Side-chain replacements in a minibinder against serine acetyltransferase

The target is a serine acetyltransferase from Prevotellaceae, possibly a single domain of the protein. Its site combines a helical surface rich in aromatic and aliphatic side chains with loops that offer tryptophans, charged groups and exposed backbone.

Target sequence: MWITTWLDGGFHFLFWLRLSNCNNLLVGGVSRFFYQILGLKYQISIHRQTKIGYGLRIVHNGPIVINVSATIGDNVDIYQYTTIGSMFLKAAQIGNNVYIGPSVCIVEDVKIGDGVTIGAGSVIVKDVEEGCTVAGNPAKVISHKEPGRLVWRRWNREWNKYNKK

The binder has 77 residues and three helices, and it starts as: QSAKEEIADPLFELIQYAEDKKEEADDDDDDEDDEISSALSMASSMMDFVQSNDDDLTNSEKKQFMSIFLQFFFGAQ

In silico complex, binder last:
């Protein structure tokens, strides 16, 4: 079975990242090995214990850096060259249906509301209200329209309902 | 709770990922569409097995699932 021609590196990395947290030694151990290899290959630096909701999408692989103290909600898109950093383990708390464009830097001790759109090259230095579009360095609100419009797809959280699709 | 639940979430993400990739494939890209359909069928069968069992996965079943994932992501050698 051939999967490699259509497989995104970011998704491949995330699959093993999620399984690496399994307590089973076989599942967790093998998964941690591939998670580490793929992190190096695609330059994606995300600690396996980072709190990440369902449906995270790494669109164009790395480089990406996300501090372990970050929290990320469901169905967040993250583009390359983006850093969610921390000096004091207070990295950003990111809601659901958030679009994070390429080359974004998010400082610590900020909350990013649900449905926020962060334009390419932005530097986020304070809380962003849900549904806003922000851009610039420092980032400023440029629109309140169409929350979550750039999140490309929304996966279902509840796997027990997959047959209804 | 268990390895069953911990496997189900990434497996369901894999199913939805494969479904999205199938929708993105051009009608004229026969090889890619066949690969995606095969992957989706296998992942769906694994999910059906997970949902049909009341008990947690045995060690033998865990080995089988891991073997399938490795074939799935790294292909034929």
């Amino acid at each position: 079975m051939w999967i490699t021609t259509w497989l995104d590196g970011g998704f491949h990395f995330l699959f093993w990242l999620r399984l690496s947290n399994c307590n089973n030694l076989l599942v967790g151990g093998v998964s941690r090995f591939f998670y580490q290899i793929l992190g190096l290959k695609y330059q994606i630096s995300i600690h396996r214990q980072t709190k990440i909701g369902y449906g995270l999408r790494i669109v164009h692989n790395g480089p990406i850096v996300i501090n372990v103290s970050a929290t990320i909600g469901d169905n967040v898109d993250i583009y390359q060259y983006t850093t969610i950093g921390s000096m004091f383990l207070k990295a950003a708390q990111i809601g659901n249906n958030v679009y994070i464009g390429p080359s974004v830097c998010i400082v610590e001790d900020v909350k990013i509301g649900d449905g926020v759109t962060i334009g390419a090259g932005s530097v986020i230095v304070k809380d962003v209200e849900e549904g806003c579009t922000v851009a610039g360095n420092p980032a400023k609100v440029i629109s309140h329209k169409e929350p979550g419009r750039l999140v490309w797809r929304r996966w279902n959280r509840e796997w027990n309902k997959y047959n209804k699709k | 709770q268990s390895a069953k639940e911990e496997i189900a979430d990434p497996l369901f993400e894999l199913i939805q990922y494969a479904e999205d990739k199938k929708e993105e494939a051009d009608d004229d890209d026969d090889d890619e569409d066949d690969e995606i359909s095969s992957a989706l069928s296998m992942a769906s069968s694994m999910m059906d097995f997970v949902q049909s069992n009341d008990d947690d996965l045995t060690n033998s079943e865990k080995k089988q699932f891991m073997s399938i994932f490795l074939q799935f992501f790294f292909g034929a050698q």

Every effect described here comes from how a structure prediction rates the interface, and neither structures nor outcomes have been checked by experiment. Each design is built on the current lead, initially the starting sequence, and compared with it.

Gln16His, in the binder's first helix, is predicted to bind far worse. The glutamine hydrogen-bonds to target Tyr54 and the backbone of Asn156 while resting against Trp155. With histidine, the binder cannot be placed reliably. A rigid ring may struggle to reproduce the flexible amide's geometry in this version of the helix.

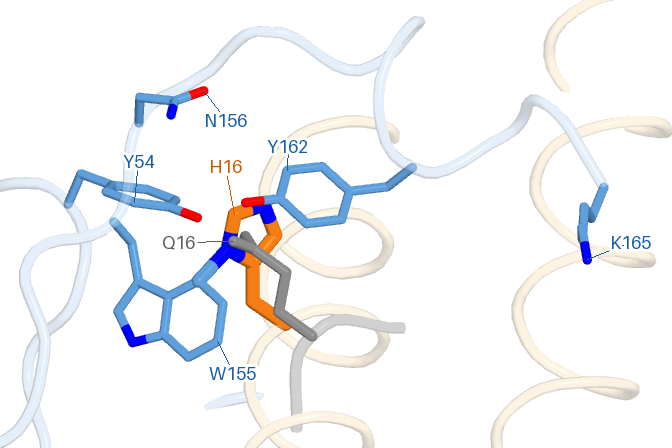
Gln16His, with the old side chain gray, the new one orange, and target Tyr54, Trp155 and Asn156 blue. The close-ups each come from a single predicted structure, whose polar contacts are dashed; some don't hold up in repeat predictions, and the text doesn't count them.

Glu13Asn brings a large predicted loss. The glutamate forms a salt bridge with target Arg18, hydrogen-bonds to the Gly55 backbone and lies against Tyr54 and Trp155. The variant's position is uncertain, but a shorter, neutral asparagine cannot pair charges with arginine, which probably matters here.

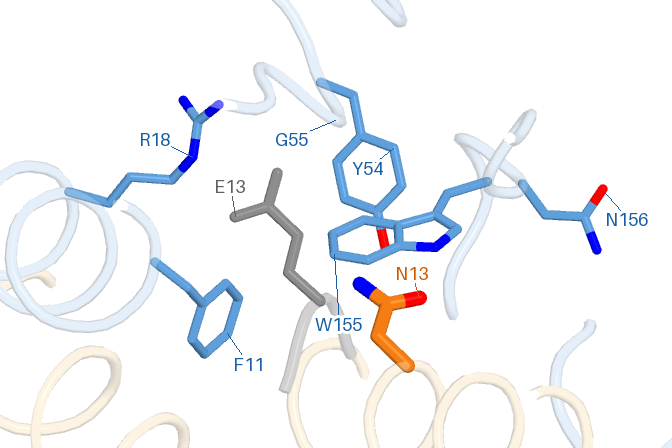
Glu13Asn overlaid on the earlier pose, near target Arg18, Tyr54 and Gly55.

Tyr17Leu is a much poorer predicted binder. Tyrosine nestles among target Trp6, Leu7, Phe11 and Trp155, and hydrogen-bonds to Asp8 and the backbone of that loop. Leucine yields no dependable arrangement. It is hydrophobic but has neither ring nor hydroxyl, suggesting that this pocket needs more than a greasy filler.

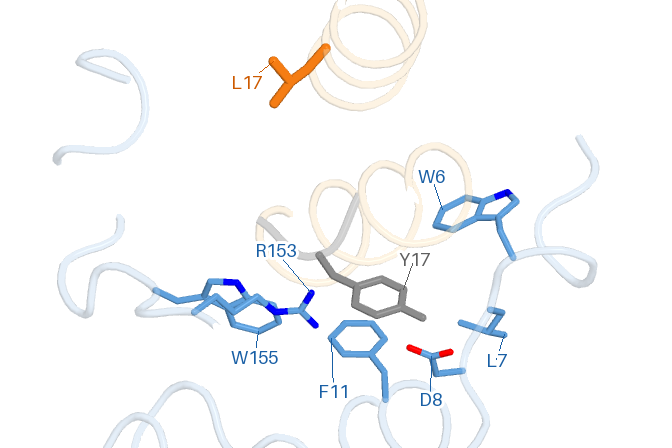
Tyr17Leu overlaid on the earlier pose, among target Trp6, Leu7, Asp8 and Phe11.

Glu6Asp is predicted to weaken binding greatly. Binder Glu6 touches target Cys22 and hydrogen-bonds to the Asn23 backbone, whereas the aspartate variant has no clear placement. Since the charge is unchanged, the shorter reach or aspartate's lower tendency to form helices is a likelier cause.

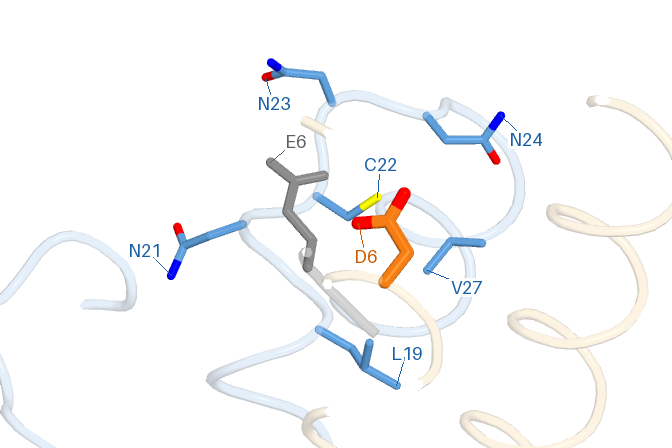
Glu6Asp overlaid on the earlier pose, beside target Asn21, Cys22 and Asn23.

Ile7Arg/Leu70Tyr is expected to hurt badly. Binder Ile7 only grazes target Leu19 and Val27, while Leu70, in the third helix, sits against target Trp16 and Phe34. The new complex is too uncertain to read. Either a charge near hydrophobic residues or a bulky ring beside the aromatics could be responsible.

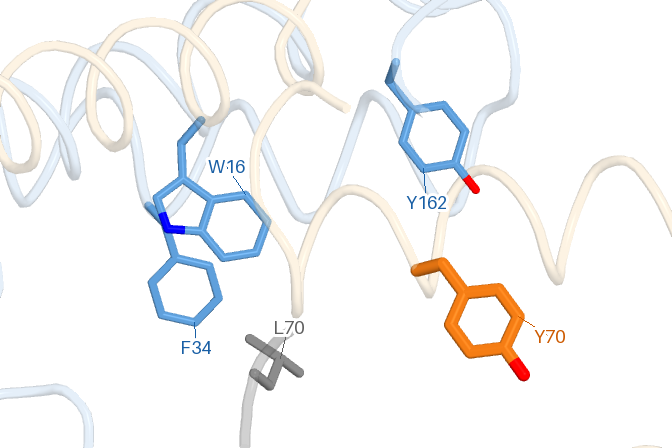
Leu70Tyr overlaid on the earlier pose, with target Trp16 and Phe34.

Phe69His is predicted to bind much worse. The phenylalanine meets target Phe15, Trp16 and Leu19. Histidine keeps the aromatic neighbours but loses Leu19. A smaller, more polar ring probably covers this hydrophobic patch less well and is more costly to remove from water.

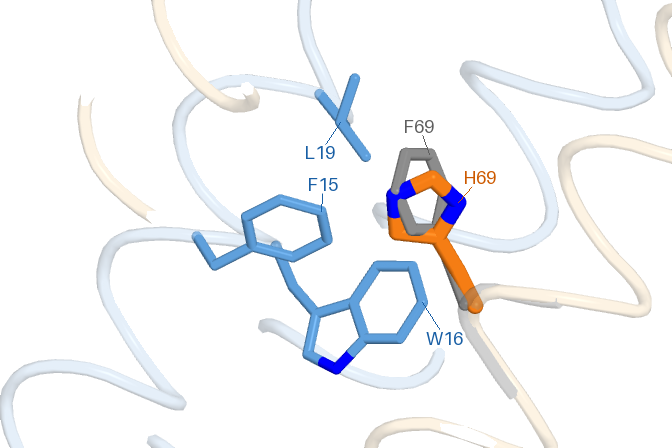
Phe69His against target Phe15, Trp16 and Leu19.

Lys21Arg/Glu24Ile gives a large predicted loss. Binder Lys21 lies along target Trp6 and pairs with Asp8, while binder Glu24 pairs with target Arg153. No trustworthy pose emerges afterwards. Arginine preserves its position's charge and isoleucine does not, but the effects of the replacements cannot be separated.

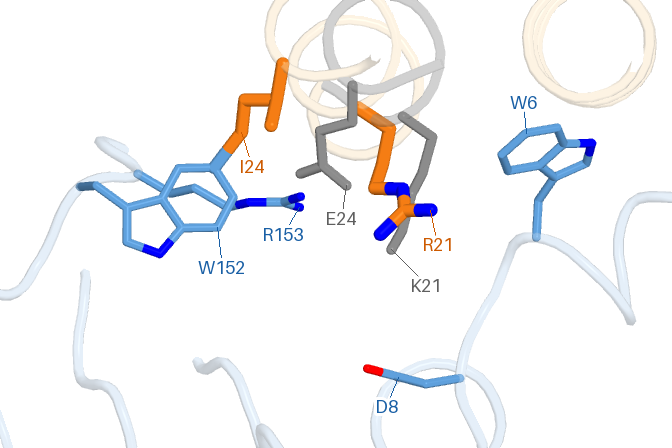
Lys21Arg/Glu24Ile with target Trp6, Asp8, Trp152 and Arg153.

Glu24Arg is also a far poorer predicted binder. The salt bridge to target Arg153 gives way to contact with Trp152. Other contacts shift too, with binder Tyr17 leaving target Trp155 and binder Asp9 gaining a hydrogen bond to target Tyr54. Placing a positive charge near Arg153 plausibly outweighs what is gained.

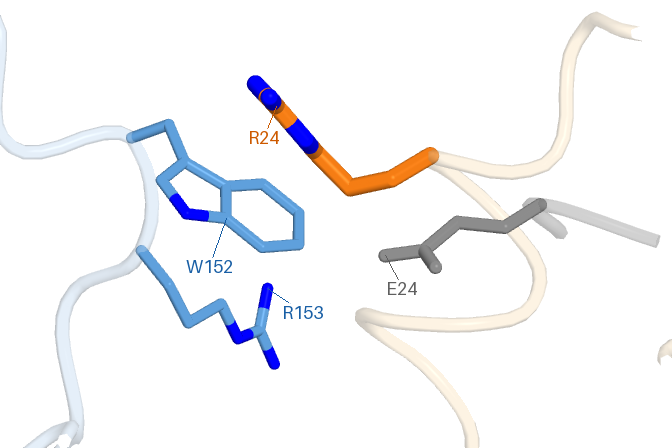
Glu24Arg beside target Trp152 and Arg153.

Leu14Ala/Asp20Glu is predicted to weaken binding sharply. Binder Leu14 covers target Phe11 and Phe15, and binder Asp20 forms a salt bridge with target Arg153 and a hydrogen bond with Trp155. The variant cannot be positioned with confidence. Alanine removes hydrophobic bulk and glutamate extends a charge outward, and this design alone cannot tell which matters.

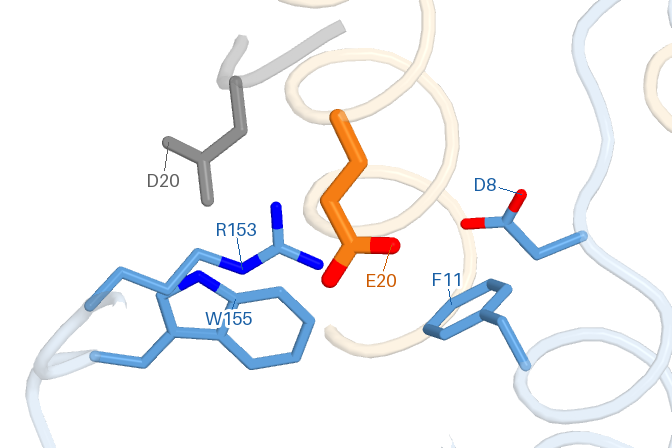
Asp20Glu overlaid on the earlier pose, near target Arg153 and Trp155.

Gln16Glu is expected to hurt severely. Glutamine's contacts with target Tyr54, Trp155 and Asn156 give way to an uncertain pose. Glutamate has nearly the same shape but adds a charge and lacks the amide's hydrogen-bond donor, so the polar fit may be exacting. The starting sequence remains the current lead.

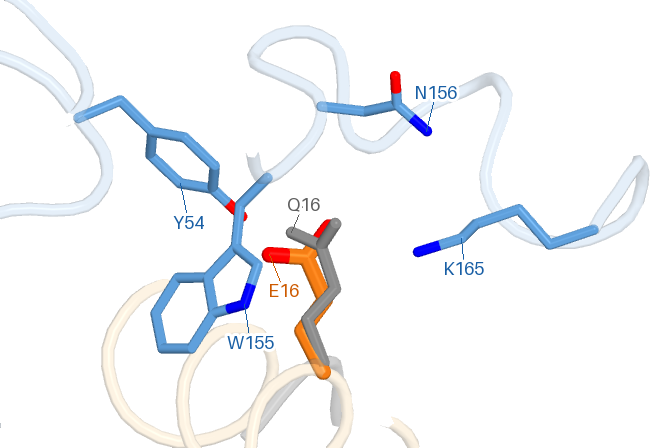
Gln16Glu overlaid on the earlier pose, with target Tyr54, Trp155 and Asn156.

Pro10Ala/Gln16His is predicted to bind better and becomes the current lead. Ala10 retains proline's contacts with target Phe15 and Leu19 but not Arg18. His16 keeps the hydrogen bond to target Tyr54 and the contact with Trp155, losing the bond to Asn156. Elsewhere, binder Glu6 loses its hydrogen bond to target Asn23.

These contacts do not explain the gain. Because Gln16His alone is a large predicted loss, Pro10Ala makes the difference between those designs, perhaps because alanine allows a more regular helix than proline. Whether histidine contributes anything alongside it is unknown, since Pro10Ala is not tried alone.

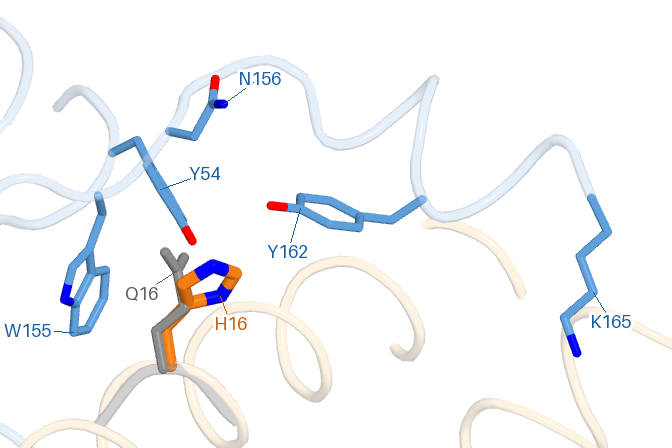
Gln16His with target Tyr54, Trp155, Asn156 and Tyr162.

Lys62Ile/Phe73Ile brings a large predicted loss. Binder position 62 keeps target Asn24 but loses Val27, and position 73 keeps target His12, Phe15 and Trp16 but loses Leu7. Neighbouring binder Phe74 also parts from Trp16. Short, branched isoleucine appears to lack reach at both positions, though neither replacement can be blamed individually.

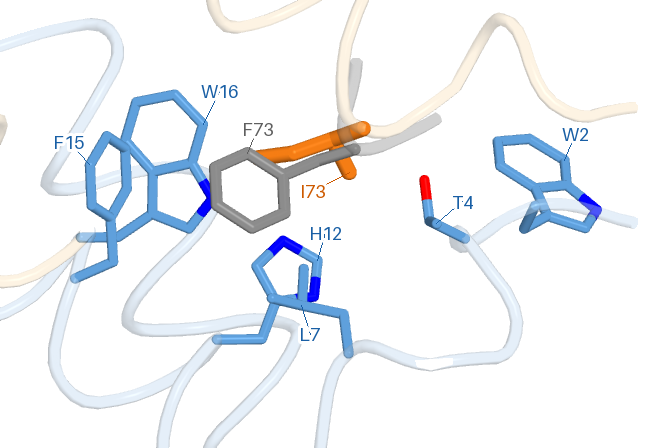
Phe73Ile among target Leu7, His12, Phe15 and Trp16.

Glu6Tyr is predicted to strengthen binding and is carried forward with Pro10Ala/Gln16His. By this stage the glutamate touches only target Cys22. Tyrosine keeps that contact, leans against Asn21 and hydrogen-bonds to its backbone. A long side chain with a broad face and a polar tip seems to suit this edge of the site, consistent with the predicted loss for short aspartate.

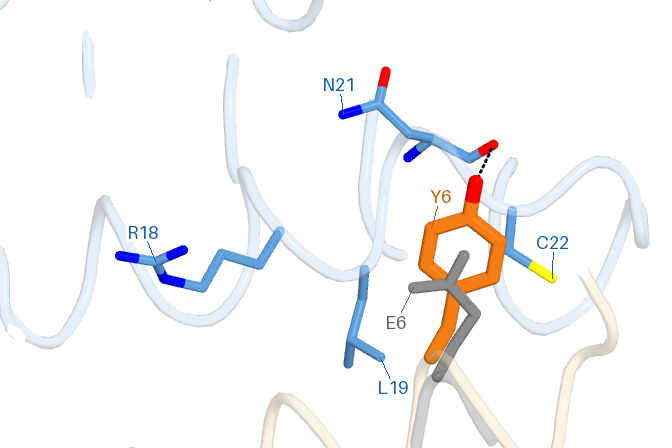
Glu6Tyr beside target Arg18, Leu19, Asn21 and Cys22.

Asp20Glu leaves predicted binding about the same and is not kept. Glutamate preserves the salt bridge to target Arg153 and adds another to Arg57, but binder Glu23 loses its pairing with Arg153, so the changes may cancel. This tolerance points to Leu14Ala as the likelier problem in Leu14Ala/Asp20Glu, although the current lead has changed since then.

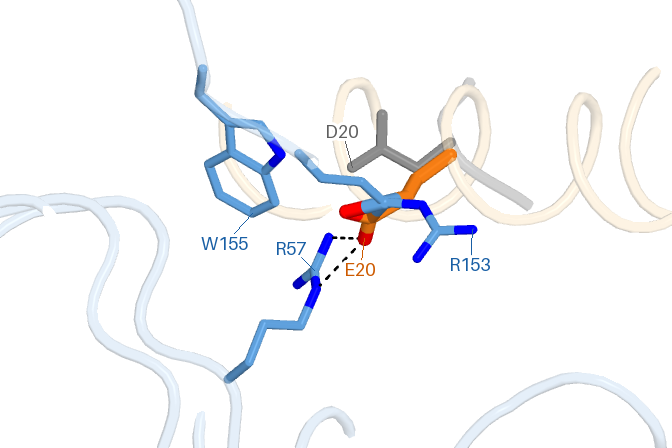
Asp20Glu with target Arg57, Arg153 and Trp155.

Ile7Glu is predicted to bind far worse. Isoleucine makes only glancing contact with target Leu19 and Val27, yet the variant has no reliable placement. Such light contact hardly explains the loss. A charge may be poorly tolerated in these hydrophobic surroundings, which would also fit the design containing Ile7Arg.

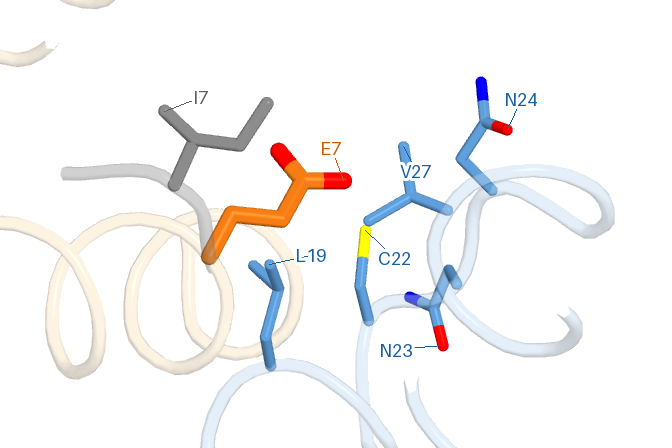
Ile7Glu overlaid on the earlier pose, near target Leu19 and Val27.

Phe12Leu makes little difference to predicted binding, and the current lead stands. Leucine maintains the contacts with target Trp159 and Tyr162 and adds Tyr54, while binder Ala18 loses touch with target Trp6. Hydrophobic bulk apparently suffices here without an aromatic ring.

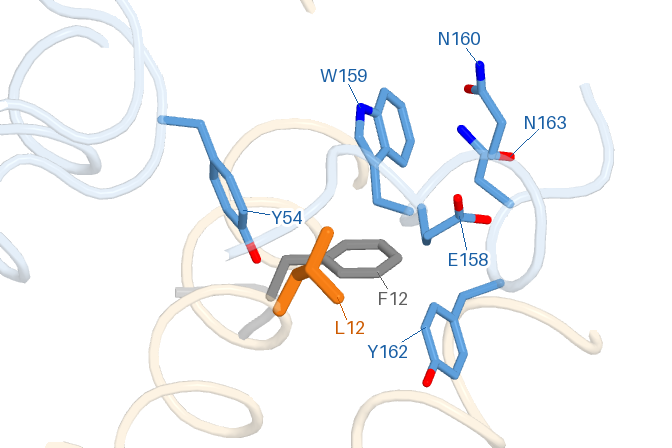
Phe12Leu against target Tyr54, Trp159 and Tyr162.

Ala8Met/Leu70Ile is predicted to bind about equally well and is not adopted. Methionine reaches target Trp159, where alanine has no consistent contact, and isoleucine meets target Trp16 and Phe34 as leucine does. Elsewhere the binder gains contact with target Leu26, but its Glu23 loses the salt bridge to Arg153. Both replacements may be neutral, or they may offset each other.

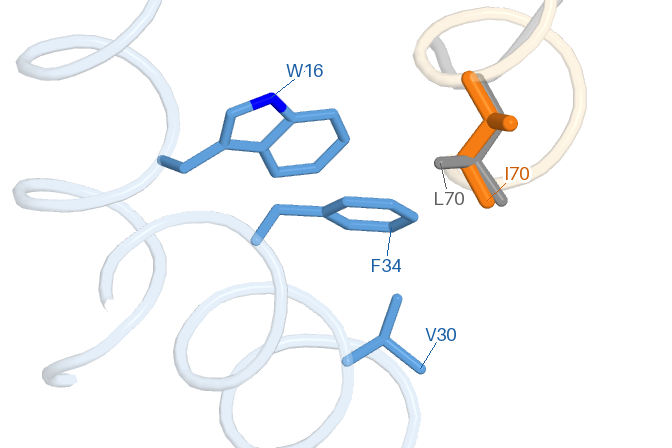
Leu70Ile with target Trp16, Val30 and Phe34.

The best design overall is Glu6Tyr/Pro10Ala/Gln16His, which has a confidently modelled interface and is predicted to bind far better than the start.

Final sequence: QSAKEYIADALFELIHYAEDKKEEADDDDDDEDDEISSALSMASSMMDFVQSNDDDLTNSEKKQFMSIFLQFFFGAQ

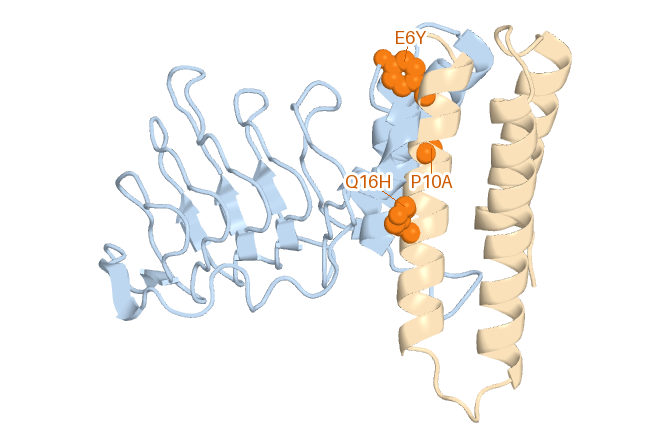
The final complex, with the target pale blue, the binder pale orange and the side chains of Glu6Tyr/Pro10Ala/Gln16His as orange spheres.

The predictions favor a binder that covers the target's hydrophobic helical surface with large nonpolar side chains. Binder Met66, Phe69, Leu70, Phe73 and Phe74 do this around target Phe15, Trp16, Leu19 and Phe34, and binder Leu14 covers target Phe11. At binder position 12, either phenylalanine or leucine serves against target Trp159 and Tyr162.

Along the first helix, they favor specific polar partners: Glu13 for target Arg18 and the Gly55 backbone, Tyr17 for the loop from target Trp6 to Asp8, and acidic residues near target Arg153, with either aspartate or glutamate at position 20. They also favor tyrosine at binder position 6, reaching target Asn21, and alanine at position 10 together with histidine at 16.

The replacements to avoid, by these predictions, are shorter side chains at binder positions 6, 13 and 17, a charge at 7, a positive charge at 24, histidine at 69, and histidine or glutamate at 16 while Pro10 remains. Trimming Leu14, Lys62 or Phe73 also looks risky, though that evidence comes only from paired replacements.